Client: What surface of the target does the binder cover?

Consultant: A largely helical one, mixing hydrophobic and polar side chains, on a tetratricopeptide repeat group 5 domain-containing protein from Alcaligenaceae.

Client: Here is the target sequence: MACDVLRVLAYAQLQNNQPGNALTLLTALGYLDGLDVRSRAMKALAQLRGGAPADALATLQEGTDKGEDMPLFNLIRAQAYMKQGQTTLARAAMQRFVSTRDRAPNLSPKR

And the starting minibinder, 94 residues long: SDREFTVREGDLVVTVRRYPDGRLRVTIRTASSPDVQVVDVDRELLRRLLDAFRRRREEYKSQESSDDEFDPALYELLSEAIALLERILARASS

Structure prediction before any mutation:
Amino acid sequence: MACDVLRVLAYAQLQNNQPGNALTLLTALGYLDGLDVRSRAMKALAQLRGGAPADALATLQEGTDKGEDMPLFNLIRAQAYMKQGQTTLARAAMQRFVSTRDRAPNLSPKR
Amino acid sequence: SDREFTVREGDLVVTVRRYPDGRLRVTIRTASSPDVQVVDVDRELLRRLLDAFRRRREEYKSQESSDDEFDPALYELLSEAIALLERILARASS
Repeated sequence: MACDVLRVLAYAQLQNNQPGNALTLLTALGYLDGLDVRSRAMKALAQLRGGAPADALATLQEGTDKGEDMPLFNLIRAQAYMKQGQTTLARAAMQRFVSTRDRAPNLSPKR
Repeated sequence: SDREFTVREGDLVVTVRRYPDGRLRVTIRTASSPDVQVVDVDRELLRRLLDAFRRRREEYKSQESSDDEFDPALYELLSEAIALLERILARASS
């Protein structure tokens, strides 16, 4: 109950362009119940939107080191690498995202 | 304890307090600022968030050709946030 509310509030903060608040809520979630793979993705996105692409990449690496993976990790990696100006790494991450999205939720809002 | 929990990350301090009736109070402050953000989380707030998230999802669906600023990462997470809210509200109303 409380952990699910923290996830919802963190998403609301990201939607409202408050990535610092989202990051704080997700850090609190991590201490309470640990981060599941989707909440880790949300934390990395909050770090990226807050101007910390290196922290975002490190957060995703922590999940990968624990055997966590989902297509969204590669999308966020691509965005983080682009913010760093690392176009080659960004393209590779995007290719991985595209190649795995068949196993992921809706990847395009278009019909 | 599970009634109140405080986390520090750099200059940010977040306190989460749970009341016996299931409501939450989330307090967000920075150590360098007098400003304190307090969010009381009850069923009415959660219902308003659910409505806002559903409206946002419909906006994404209806603006496919005109919204070049679409954020696929936020869109992916939006459906999960809606599902969580629906589950929370179903339990609270039961």

Consultant: Every structure and effect we discuss comes from computation, not measurement.

Client: If I drop the R56Q, E64D, L77E mutant, do I miss a better binder?

Consultant: No, predicted binding declines. The replacements sit in the binder's first helix, a loop and its second helix. Neither sequence docks convincingly, so contacts cannot explain the decline.

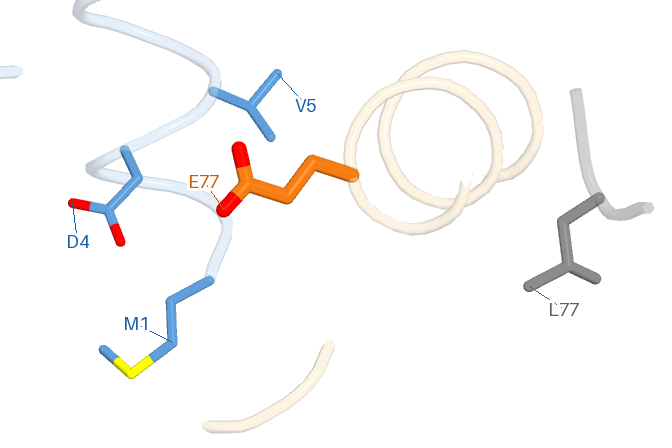
L77E near target Met1, Asp4 and Val5, with the old binder laid onto the new pose, the old side chain gray, the new one orange and target residues blue. Dashes in these pictures mark polar contacts in a single prediction; the description keeps to bonds found in a majority of the models.

Client: Does I28T with L84F gain or lose affinity?

Consultant: It loses predicted affinity. The binder's third strand gets a polar threonine and its second helix an aromatic ring, but with no reliable pose the cause is unclear. The start remains the parent sequence.

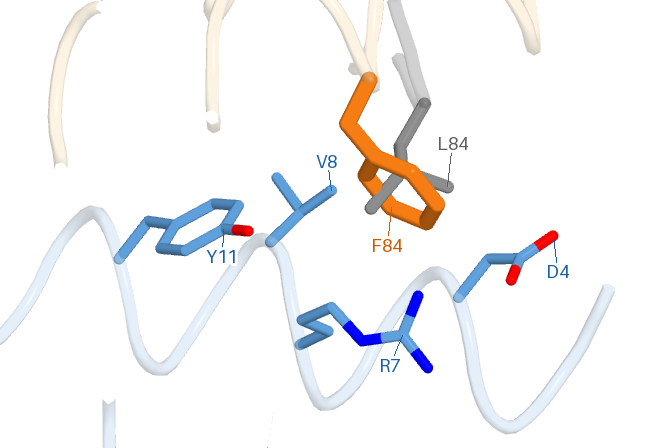
L84F with target Asp4, Arg7, Val8 and Tyr11.

Client: Where does E9H with I28M land relative to the parent sequence?

Consultant: Far above it in the predictions, and a credible pose appears. His9, on the binder's first strand, lies against target Thr27 and Tyr31 and hydrogen-bonds to the tyrosine. Binder Met28 rests on target Leu25. A polar ring and a flexible hydrophobic chain plausibly suit these partners, though I cannot divide the credit. Both carry forward.

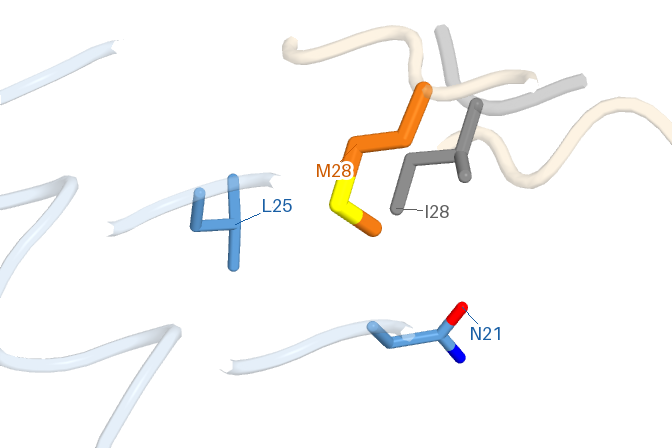
I28M with target Asn21 and Leu25.

Client: Quick check on A73P with A81I: gain, loss or wash?

Consultant: A predicted gain, so both stay. In the binder's second helix, Pro73 keeps alanine's contact with target Leu45 and adds Leu75, while Ile81 offers target Tyr11 a larger side chain. Binder Glu76 also reaches target Phe97. Fuller hydrophobic packing may outweigh losing binder Arg56's hydrogen bond to target Gln15 and binder Pro72's contact with Leu75.

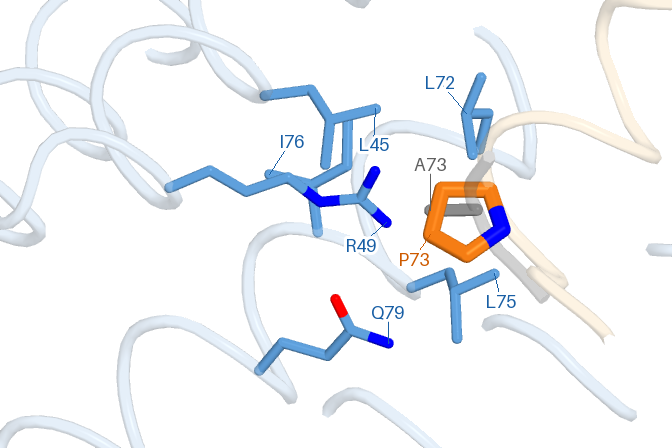
A73P with target Leu45, Arg49, Leu72 and Leu75.

Client: Would skipping D71T with L74H cost me a better binder?

Consultant: No, predicted binding falls sharply and the pose becomes unreliable. Binder Asp71, in a loop, forms a salt bridge with target Arg49. Binder Leu74 nestles among target Tyr11, Leu14, Gln15 and Leu45, with a backbone hydrogen bond to Tyr11. Polar histidine may fit that niche badly, but the charge disappears at the same time.

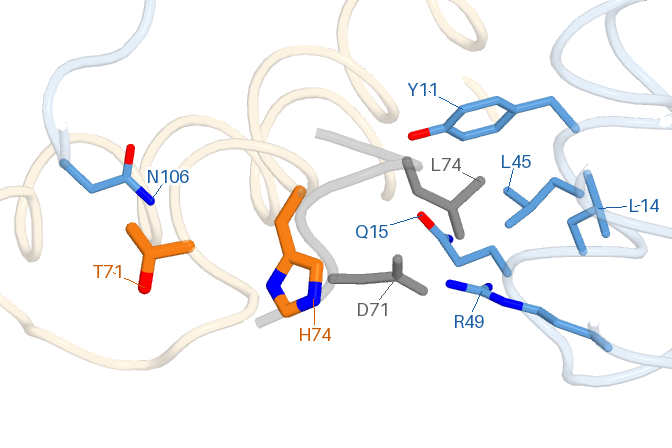
L74H and D71T laid onto the earlier pose, with target Tyr11, Leu14, Gln15, Leu45 and Arg49.

Client: Does affinity rise or fall with A52Q, F53L and L84I?

Consultant: It is predicted to fall steeply. In the binder's first helix, position 52 has no lasting contact either way, but Phe53 covers target Tyr11, Ala12 and Gln15, whereas leucine reaches only Tyr11. Binder Ile84 keeps target Asp4 and Arg7 but loses Val8. Binder Val26 also leaves target Leu6 and Leu9. Despite some new contacts elsewhere, I suspect looser packing overall.

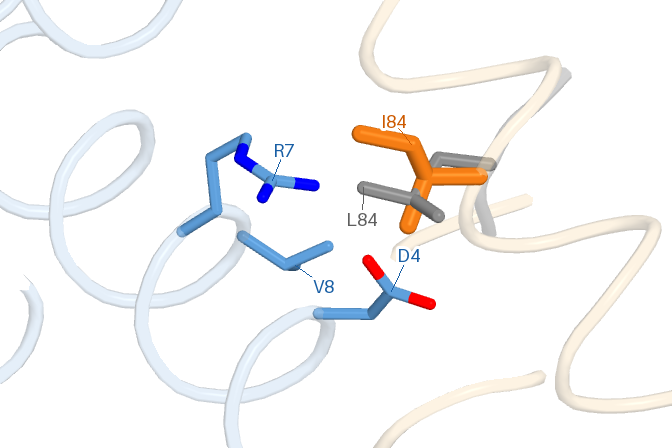
L84I with target Asp4, Arg7 and Val8.

Client: Where does the F5L, D71E, L84Q mutant rank?

Consultant: On par, as modelled, so the parent sequence stands. Binder Leu5 only grazes target Leu32, where phenylalanine packs against it and Ala2. Binder Glu71 loses the salt bridge to target Arg49. Binder Gln84 gives up target Val8 but hydrogen-bonds to Arg7, and binder Val16 gains target Leu6. Gains may offset losses, but the salt bridge looks dispensable here.

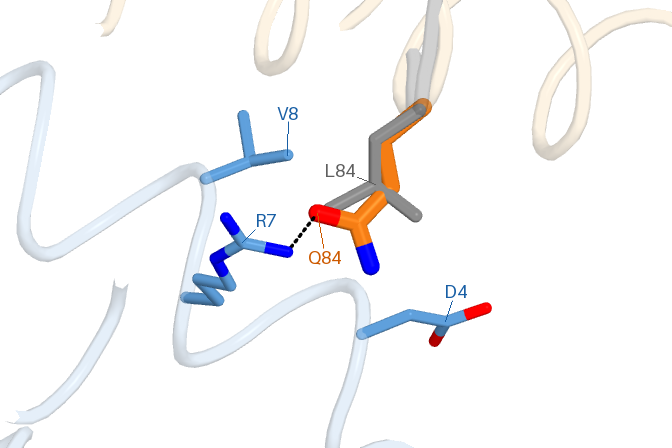
L84Q with target Asp4, Arg7 and Val8.

Client: T6V, L12Q and L24V together: gain, loss or wash?

Consultant: A computed gain, and all three carry forward. On the binder's second strand, Leu12 lies against target Thr24 and Thr27; glutamine keeps only Thr24 but hydrogen-bonds to it. Binder Val24 retains target Val5 and loses Ala2, while position 6 makes no stable contact. Binder Gln37 gains a hydrogen bond to target Asn21, and binder Val16 reaches target Leu6. Matching polar groups may help, though no replacement is isolated.

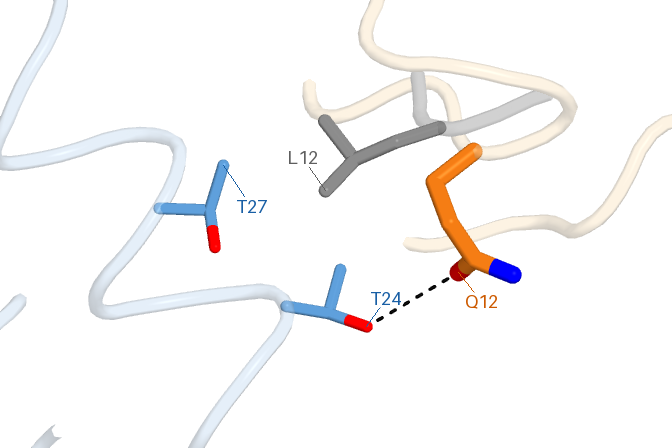
L12Q with target Thr24 and Thr27.

Client: Do I miss a better binder by leaving out D71W, E76L and L85D?

Consultant: No, expected binding is far weaker. Binder Trp71 trades the salt bridge with target Arg49 for glancing contact with Leu75 and Gln79. Binder Leu76 still meets target Leu72 and Phe97 but loses glutamate's salt bridge to Arg101. Binder Asp85 abandons target Val8, a poor partner for a charge. Any of these could contribute.

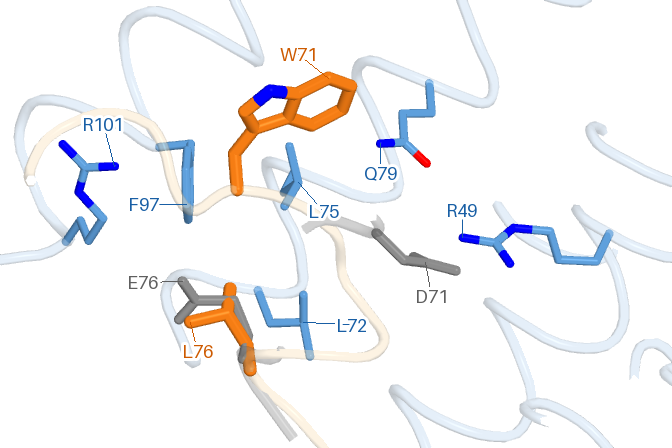
E76L and D71W with target Arg49, Leu72, Leu75, Gln79, Phe97 and Arg101.

Client: Does V16I with I88L gain or lose affinity?

Consultant: Neither, by prediction, so the parent sequence is kept. Binder position 16 still sits on target Leu6, and position 88, late in the second helix, on target Met1 and Asp4. Similar hydrophobic side chains seem to do the same work.

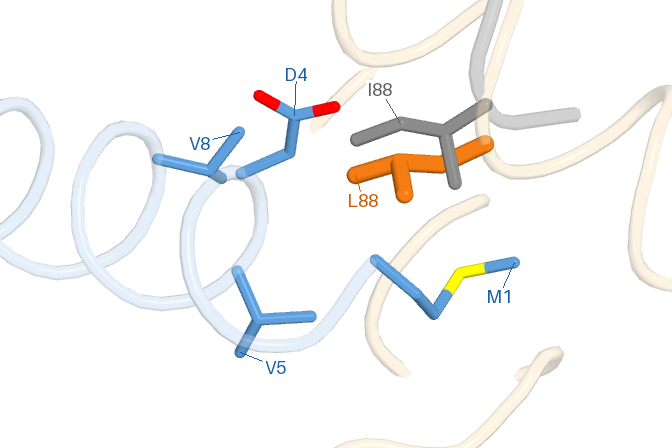
I88L with target Met1, Asp4, Val5 and Val8.

Client: Where does V41Y with R56I and L84Y land?

Consultant: Far below the parent sequence in the predictions. Tyr41, on the binder's fourth strand, keeps target Val5 and Leu9, and binder position 56 still just brushes target Gln15. Binder Tyr84 retains target Arg7 and hydrogen-bonds to Asp36, but leaves Asp4 and Val8. Farther away, binder His9 loses target Tyr31 and binder Val7 loses target Leu32, suggesting that the added bulk shifts the sheet.

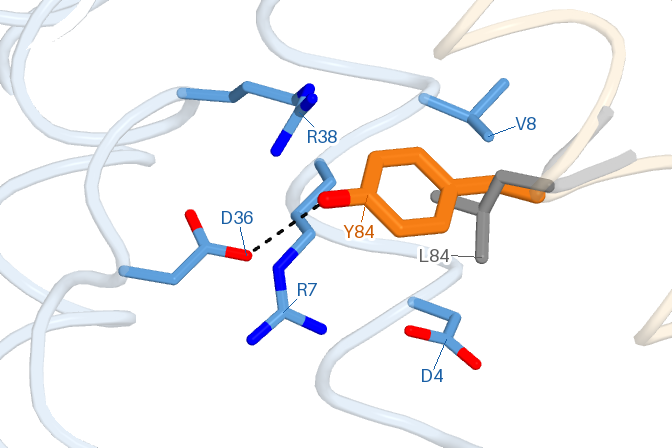
L84Y with target Asp4, Arg7, Val8 and Asp36.

Client: Gain, loss or wash for Q12V, L49I and E80L?

Consultant: A large predicted loss. Binder Val12 still touches target Thr24 but cannot make glutamine's hydrogen bond. Leu80, in the binder's second helix, still touches target Arg38 but cannot make glutamate's salt bridge. Binder position 49 skims target Val8 either way. The likely lesson is that packing alone does not replace these polar pairings.

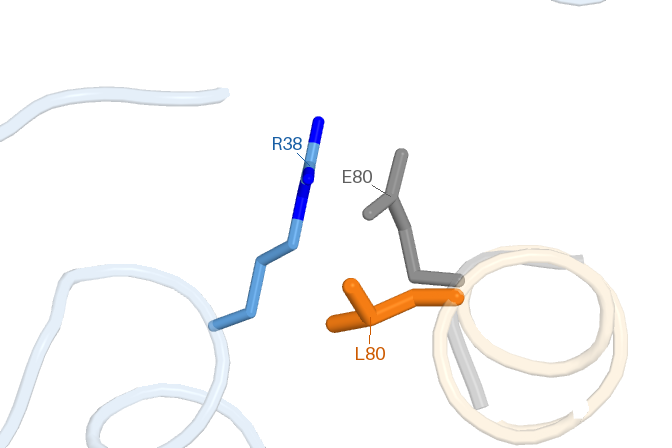
E80L with target Arg38.

Client: If I omit R8E, R18Q and Y60I, am I passing up a better binder?

Consultant: No, predicted binding is about the same, and the parent sequence stays. Binder Arg8, Arg18 and Tyr60 only brush target Tyr31, Met1 and Gln15, respectively. Afterwards Gln18 grazes target Ala2 and the others make no lasting contact. Such peripheral sites apparently tolerate even a charge reversal.

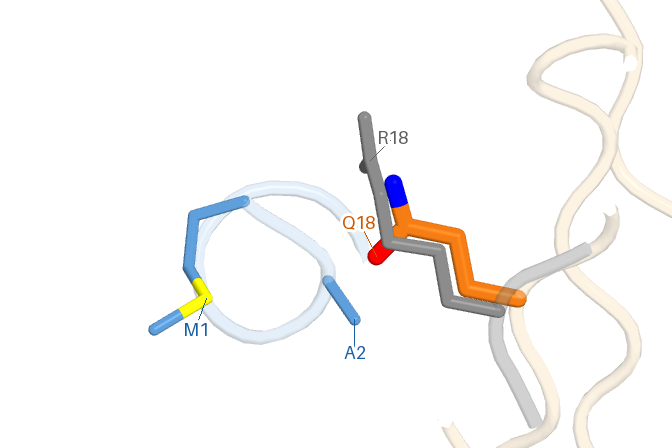
R18Q with target Met1 and Ala2.

Client: Which way does affinity go with E76R and I88V?

Consultant: Sharply down in the model, with no dependable pose. Binder Glu76 pairs with target Arg101, so arginine there would bring like charges together. Valine at binder position 88 also offers target Met1 and Asp4 less surface. Repulsion is my main suspect, although the replacements are not separated.

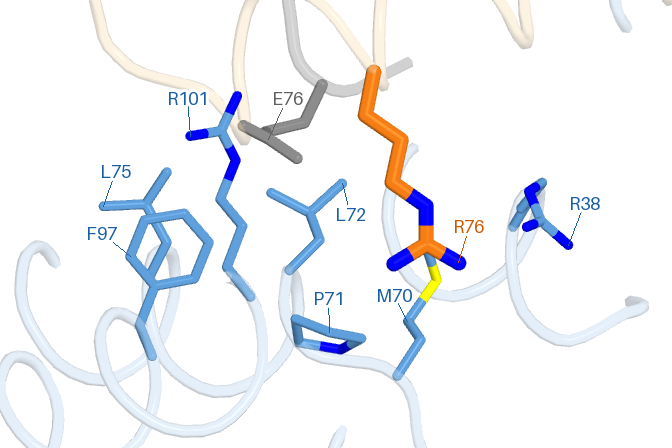
E76R laid onto the earlier pose, with target Arg38, Leu72, Phe97 and Arg101.

Client: How does F53Y with L77I rank against the parent sequence?

Consultant: Level with it in the predictions, so neither is adopted. Binder Tyr53 keeps target Tyr11 but loses Ala12. Binder Ile77 keeps target Tyr11 and Met42 but loses Leu72. Retaining a ring and a hydrophobic chain against Tyr11 may be enough.

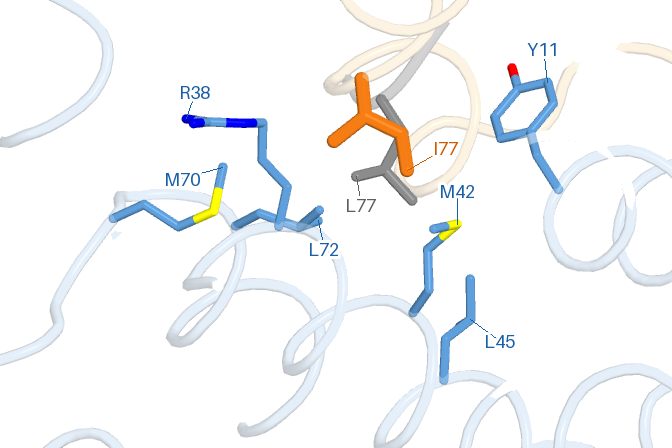
L77I with target Tyr11, Met42 and Leu72.

Client: And V26W with F53L: gain, loss or wash?

Consultant: A heavy predicted loss, with no trustworthy pose. Val26, on the binder's third strand, fits against target Leu6 and Leu9, where tryptophan may be too large. F53L removes the binder's ring from target Tyr11 and Ala12. Both mutants containing it fare badly, but neither tests it alone.

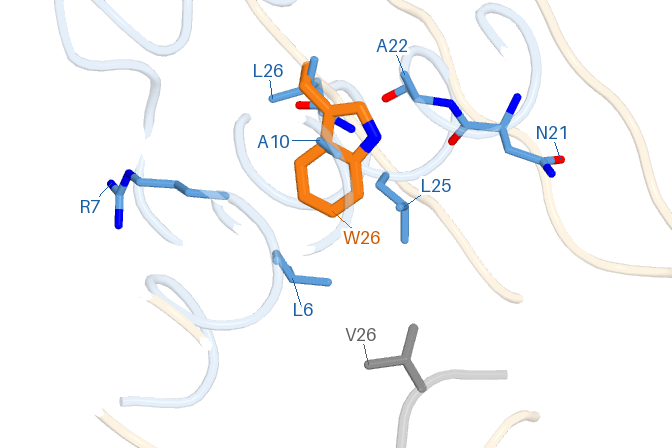
V26W laid onto the earlier pose, with target Leu6, Asn21 and Leu25.

Client: Which design is best overall?

Consultant: The one carrying T6V, E9H, L12Q, L24V, I28M, A73P and A81I, with a confident modelled interface and far better predicted binding than the start. Its sequence is: SDREFVVRHGDQVVTVRRYPDGRVRVTMRTASSPDVQVVDVDRELLRRLLDAFRRRREEYKSQESSDDEFDPPLYELLSEIIALLERILARASS

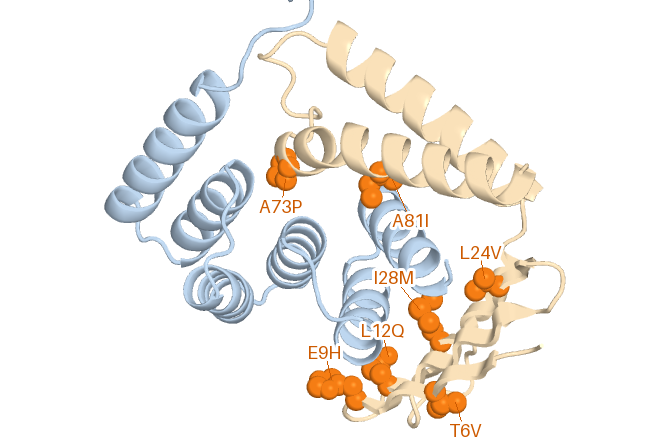
The final complex, with the target pale blue, the binder pale orange and side chains that differ from the start as orange spheres.

Client: So what does this target want from a binder?

Consultant: The predictions favor hydrophobic cover from both sheet and helices. On the binder's sheet, valines at 24, 26, 39 and 41 meet target Val5, Leu6 and Leu9, with Met28 on Leu25. Around target Tyr11, they favor a binder aromatic at 53 and aliphatic side chains at 74, 77, 78 and 81. Binder Pro73 covers target Leu45 and Leu75, and binder Leu84 and Leu85 cover target Val8.

They also favor matched polar partners: binder His9 for target Tyr31, Gln12 for Thr24, Gln37 for Asn21, Glu76 for Arg101 and Glu80 for Arg38. Binder positions 8, 18 and 60 look permissive.

Since the replacements come in groups, the warnings are inferences: avoid large rings at binder positions 26, 41 and 84, leucine at 53, polar side chains at 74 and 85, purely hydrophobic ones at 12, 76 and 80, and a positive charge facing target Arg101.